The target was a MerR family transcriptional regulator from Bacillota.

Target sequence: MKKPGYYSSGEFARMAHVTLRTIRYYDKQNILKPSYVTEAGARFYTDEDFARLQQILLLKYLGFSNNWN

Starting minibinder: MIFDKERIAKVVRELQEELRREAFETFGVDPSEYYAHLAELGQQFIRILEENRGKPTEEVIEILRQNFRKFIEEARSQ

Folding the sequences together gives this model.
Amino acid sequence: MKKPGYYSSGEFARMAHVTLRTIRYYDKQNILKPSYVTEAGARFYTDEDFARLQQILLLKYLGFSNNWN
Amino acid sequence: MIFDKERIAKVVRELQEELRREAFETFGVDPSEYYAHLAELGQQFIRILEENRGKPTEEVIEILRQNFRKFIEEARSQ
């Protein structure tokens, strides 16, 4: 059951204007992991996770993320 | 023009800290509300940086500051 303030990976990607592939990559690389994973394996992110994502994207845009690859 | 990203990052951090302080005075103590505003401000900063490529660093900093003041004013009026 979906709770208010929780977002599926797809919703999260759309809100952040990034691809779902980017969200999955960040999960895989432990850069940003979902706050909640259901027993069936569905991943959900919170408002705090969204704020963390925006910090990551801002640092990437300013050029600091070049050191991540 | 030389984009001084370290100076811009410092200003961004300062403005985000100001938002944190305003959260206790303006938005109350609801963490979800604070995080939503922090995320929206971050998106606005990225857009500003994209739209103002090539401008002098001082001009970009002023645009970030003006945007922040408008952001806070709008949040207070809601």

All structures and effects on binding described here came from computation, and none was measured.

The first mutant carried Leu49Ile, in helix 2 of the binder. The starting design had no reliable placement on the target, so Leu49 had no assignable contacts. The mutation was predicted to impair binding and was dropped. The placement stayed uncertain, leaving no contacts to explain the result.

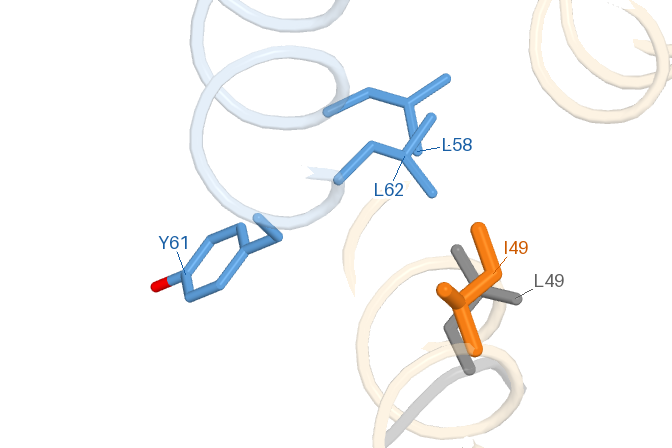
Leu49Ile near target Leu58, Tyr61 and Leu62, with the old side chain in gray, the new one in orange and target residues in blue. The close-ups each come from a single predicted structure, whose polar contacts are dashed; the text follows the consensus of the predictions, so the two can differ.

Lys5Glu reversed a charge in helix 1, at a residue whose partners were likewise unknown. It came out behind in the prediction and was set aside, with no settled pose to suggest why.

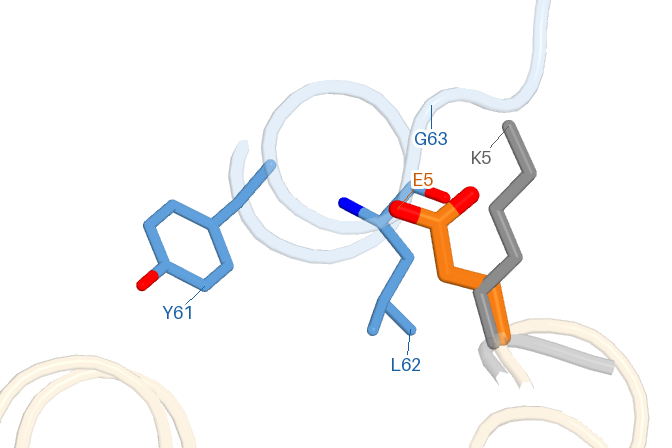
Lys5Glu with target Tyr61, Leu62 and Gly63.

Arg53Gly removed a loop side chain that had no defined contacts. Predicted binding was impaired, and the parent sequence was retained. Glycine may have loosened the loop, but the complex remained too uncertain to tell.

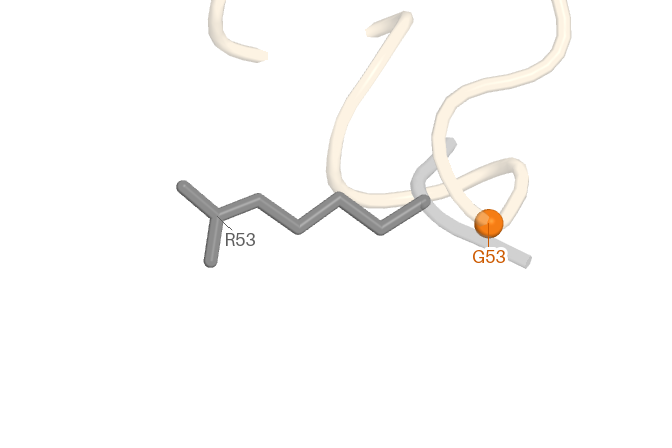
Arg53Gly, with the old binder overlaid on the new pose and no target residue near enough to draw.

Ala39Val/Ile46Val/Glu50Asn changed three helix 2 residues, none with established partners. This mutant came out behind the parent sequence and was discarded. It had no dependable pose, and no single mutation could be blamed.

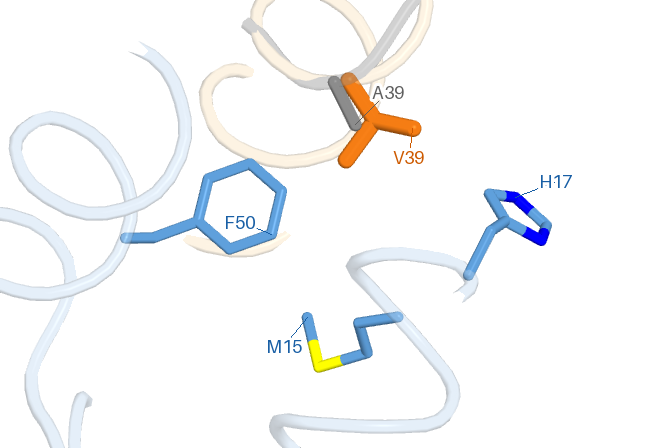
Ala39Val near target Met15, His17 and Phe50, with the old binder overlaid on the new pose.

Ser32Arg/Tyr35Trp/Phe45Asn altered another three helix 2 residues whose contacts were unknown. The combination was predicted to impair binding and was not kept. The docking was still unresolved, as was the part played by each mutation.

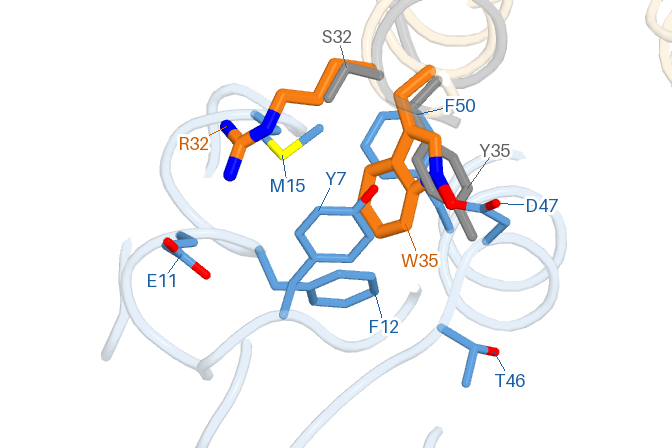
Tyr35Trp and Ser32Arg near target Tyr7, Met15, Asp47 and Phe50, with the old binder overlaid on the new pose.

Ala39Gly removed a methyl group from helix 2, again with no prior contacts to go on. It was predicted to improve binding and became the parent sequence. The binder now took a well-defined position, with Gly39 just grazing target Phe50, Ala51 and Gln54. Glycine usually costs helix stability, but here it probably let the helix lie closer to the target.

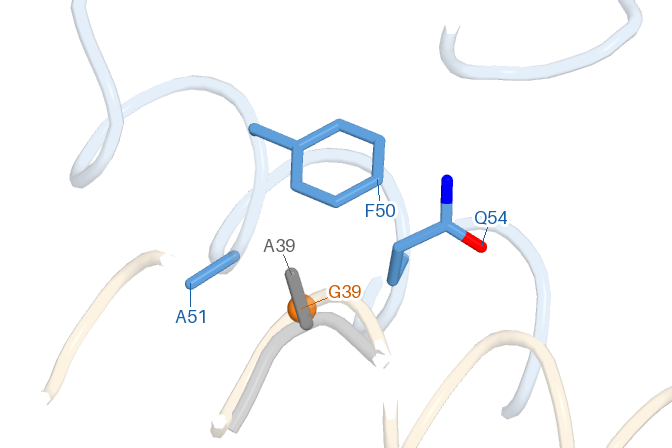
Ala39Gly with target Phe50, Ala51 and Gln54.

Leu49Glu replaced a helix 2 leucine that rested against target Tyr61 and Leu62. The mutant came out far behind in the prediction and was rejected. The binder could no longer be placed reliably, probably because burying a carboxylate against this hydrophobic patch was costly. The earlier isoleucine result hinted that leucine's shape also mattered.

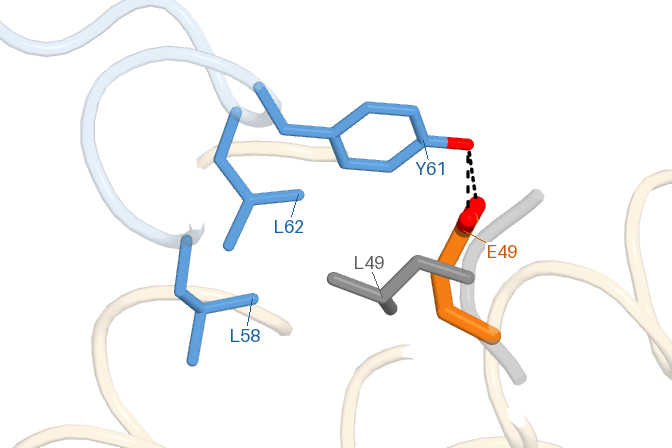
Leu49Glu with target Leu58, Tyr61 and Leu62.

Met1Trp enlarged the binder's N-terminal residue, which lay against target Leu62. It was predicted to impair binding, so methionine stayed. Tryptophan reached both Tyr61 and Leu62 of the target, but binder Lys5 lost its packing with target Phe64, as did binder Arg53 with target Tyr61. The bulky ring may have displaced its neighbours.

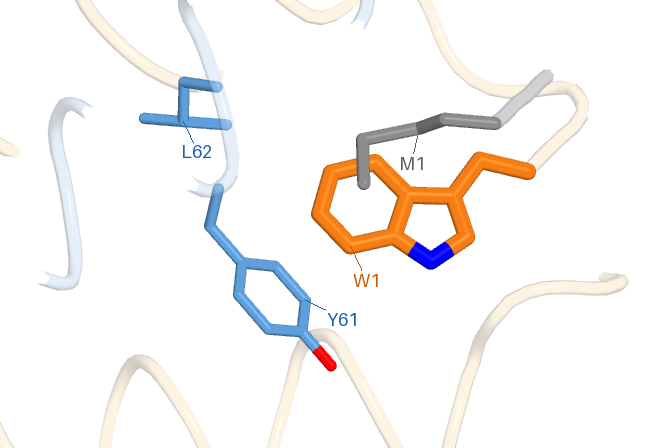
Met1Trp near target Tyr61 and Leu62, with the old binder overlaid on the new pose.

Glu50Trp exchanged a helix 2 glutamate that leaned on target Tyr61. Predicted binding was about the same, and the mutation was not adopted. Tryptophan still met Tyr61, but binder Ile8, Val12 and Arg53 lost contact with target Leu62, Leu58 and Tyr61, respectively. Those losses may have offset any benefit from the new side chain.

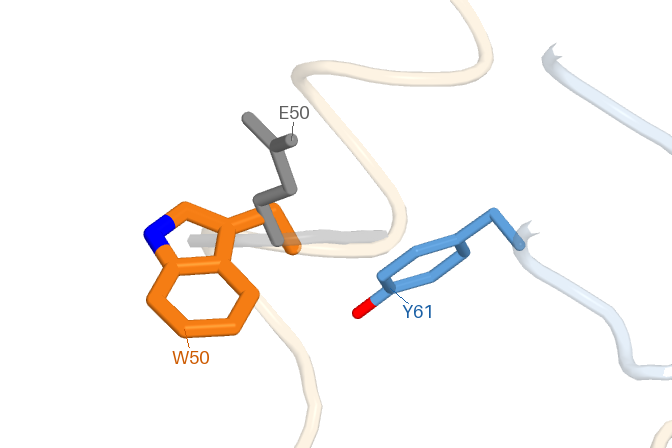
Glu50Trp with target Tyr61.

Gly39Ser added a small polar side chain where helix 2 skimmed target Phe50, Ala51 and Gln54. It was predicted to impair binding severely, and glycine was retained. The defined pose disappeared. Since alanine had not supported one either, there was probably too little room for even a small side chain.

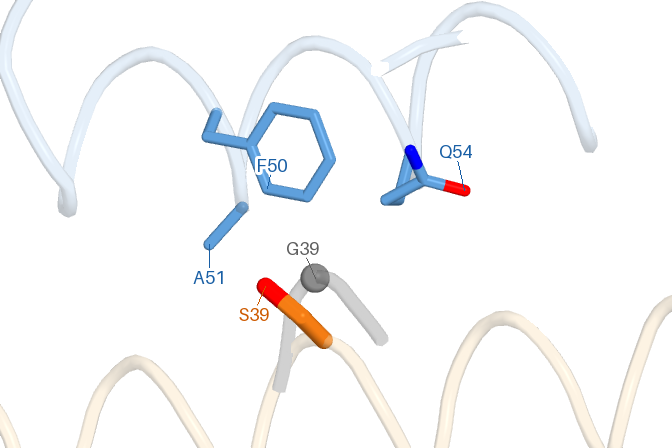
Gly39Ser with target Phe50, Ala51 and Gln54.

Phe3Leu changed a residue of the binder's N-terminal loop that only brushed target Tyr61. The mutant came out roughly level and was not carried forward. Leucine made no persistent target contact, and binder Arg53 came away from target Tyr61, suggesting that neither contact had contributed much.

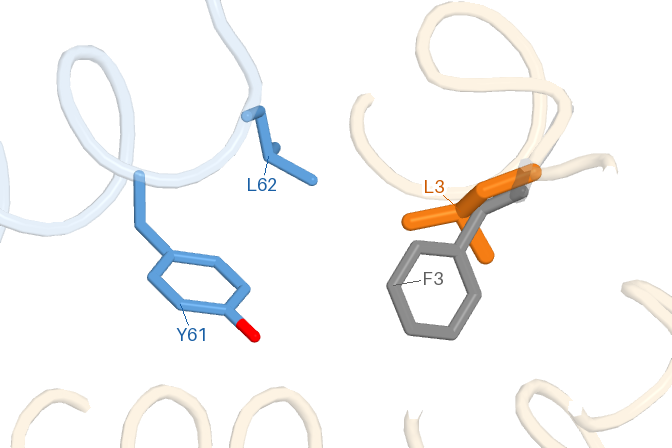
Phe3Leu with target Tyr61 and Leu62.

Glu50Lys reversed the charge of the helix 2 residue lying against target Tyr61. It came out ahead in the prediction and entered the parent sequence. Lysine packed against the same tyrosine, so the contacts alone did not explain the gain. Removing the negative charge while keeping a flexible side chain may have helped.

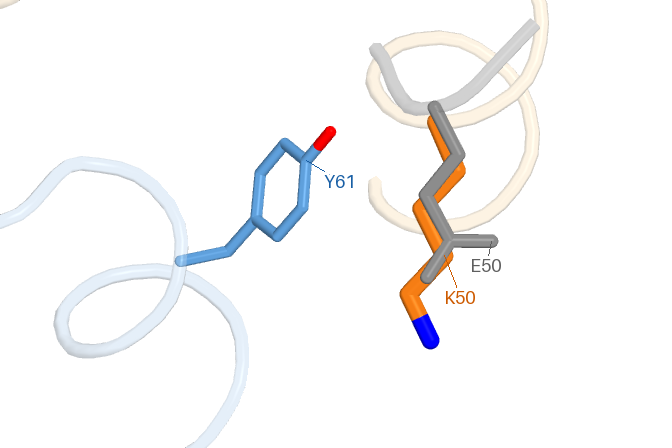
Glu50Lys with target Tyr61.

Ala9Leu enlarged a helix 1 residue that touched target Phe64. This mutation was predicted to improve binding and was kept. Leucine contacted target Leu59 as well as Phe64, although binder Lys5 lost a hydrogen bond to the backbone of target Gly63. Fuller coverage of the hydrophobic surface probably outweighed that loss.

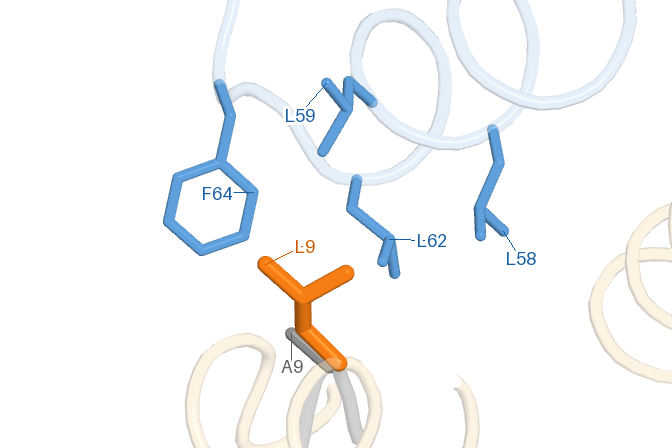
Ala9Leu with target Leu58, Leu59, Leu62 and Phe64.

Val12Ile/Ala36Arg/Arg53Glu spanned three parts of the binder. Val12 in helix 1 had packed against target Leu58, Ala36 in helix 2 had met target Asp47, and Arg53 in the loop had only grazed target Tyr61. The mutant came out ahead in the prediction, and all three mutations were carried forward. Ile12 and Arg36 kept the same partners, while Glu53 packed against Tyr61 and hydrogen-bonded to it. Binder Leu9 also reached target Leu62, and the backbone of binder Leu49 gained a hydrogen bond to Tyr61. Closer engagement of that tyrosine was a plausible cause, but the mutations were not tested separately.

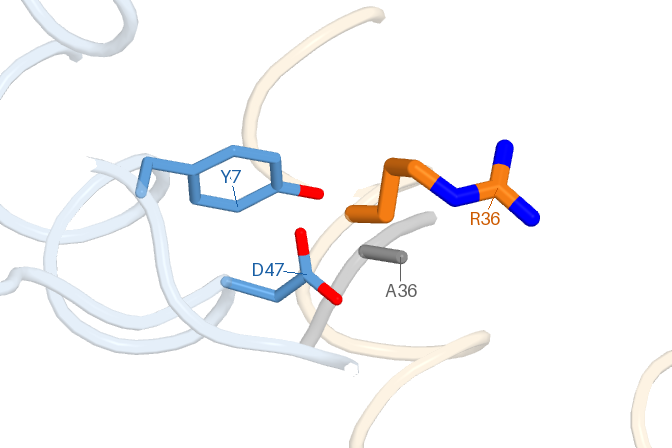
Ala36Arg with target Tyr7 and Asp47.

Arg13Lys shortened a helix 1 side chain that hydrogen-bonded to target Gln55. The prediction was essentially unchanged, and arginine stayed. Lysine had no lasting target contact, and the bond from the binder's Leu49 backbone to target Tyr61 was also lost, so neither bond appeared essential.

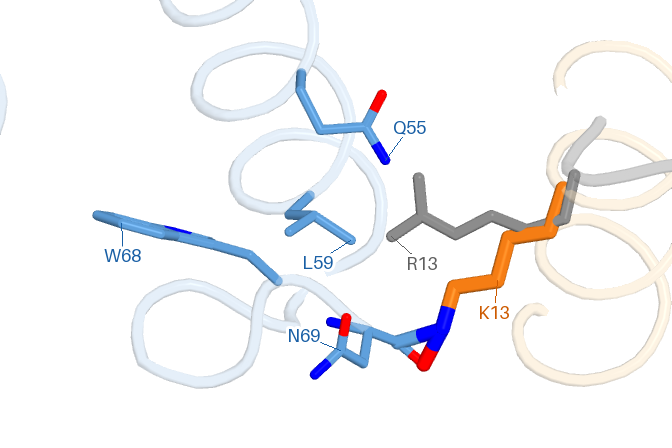
Arg13Lys with target Gln55, Leu59, Trp68 and Asn69.

Ile2Asn put a polar residue in the N-terminal loop, where isoleucine had no consistent contact with the target. It made little difference to predicted binding and was left out. Asparagine found no partner either, as expected of a position outside the interface.

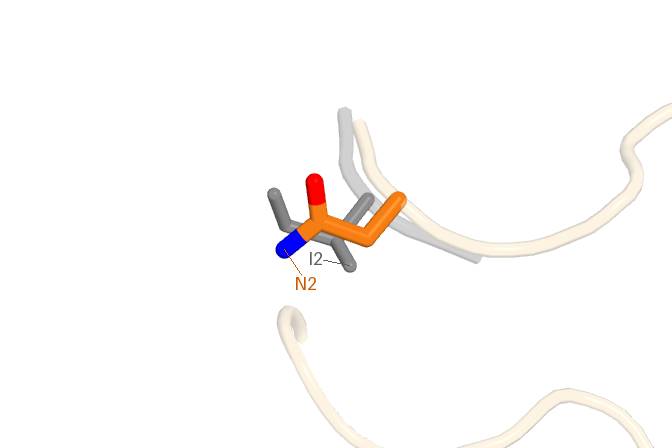
Ile2Asn, with no target residue near enough to draw.

Lys50Gln neutralized the helix 2 residue packed against target Tyr61. It came out about even with the parent sequence, which kept lysine. Glutamine preserved the contact, suggesting that the earlier gain owed more to losing glutamate than to adding a positive charge. Tryptophan had also removed the acid, but its bulk may have cancelled the benefit.

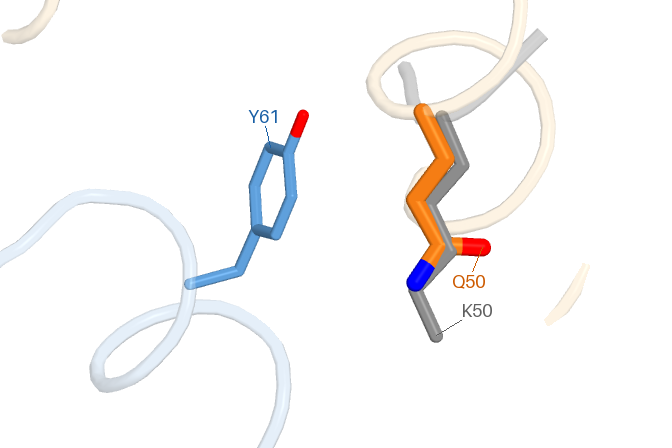
Lys50Gln with target Tyr61.

Gly42Thr added a branched side chain where helix 2 made only light contact with target Gln54. It was predicted to improve binding and was adopted. Threonine packed against target Gln54 and Leu58, probably filling a gap that glycine had left, about one helical turn from the tight approach at binder Gly39.

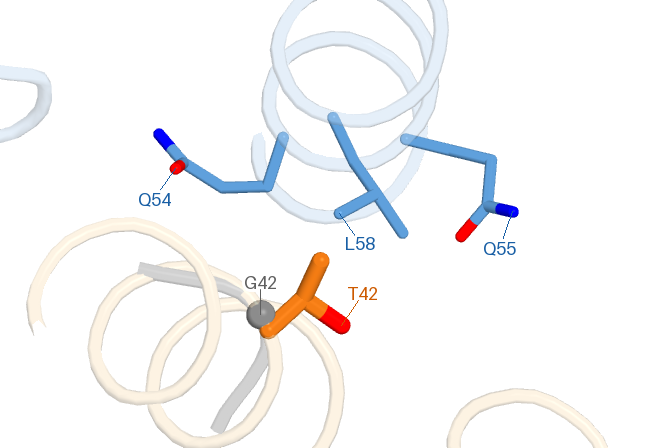
Gly42Thr with target Gln54, Gln55 and Leu58.

The best design overall carried Ala9Leu/Val12Ile/Ala36Arg/Ala39Gly/Gly42Thr/Glu50Lys/Arg53Glu. It came out far ahead of the starting design in the prediction, with a confidently modelled interface.

Final sequence: MIFDKERILKVIRELQEELRREAFETFGVDPSEYYRHLGELTQQFIRILKENEGKPTEEVIEILRQNFRKFIEEARSQ

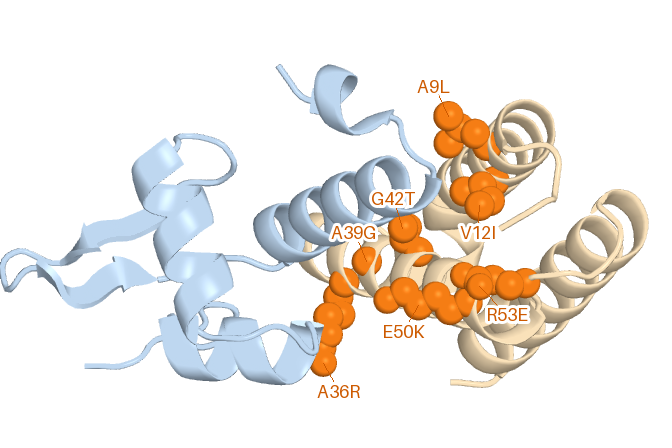
The final complex, with the target in pale blue, the binder in pale orange and side chains that differ from the start as orange spheres.

The predictions favored a binder that covered the target's hydrophobic patch of Leu57, Leu58, Leu59, Tyr61, Leu62 and Phe64 with mostly aliphatic side chains. Binder Leu9, Ile12, Ile46 and Leu49 supplied these, with Met1 and Lys5 packing alongside. Leucine did better than alanine at position 9, and better than isoleucine or glutamate at 49. Along helix 2, the preference was for glycine at 39, facing target Phe50, Ala51 and Gln54, and for threonine over glycine at 42.

The favored design also made polar contacts around this core. Target Tyr61 hydrogen-bonded to binder Glu53 and packed against position 50, where lysine or glutamine served about equally. Binder Gln16 bonded to target Gln55, binder Ser32 to target Asp47, binder Arg36 to target Tyr7, and binder Gln43 to the backbone of target Met15. Binder Tyr35 added packing with target Asp47 and Glu48, and binder Leu38 with target Ala51. The individual worth of these bonds and outer contacts was not isolated. The predictions argued most strongly against a side chain at binder position 39 or an acid at 49, and also disfavored tryptophan at 1 and glutamate at 50.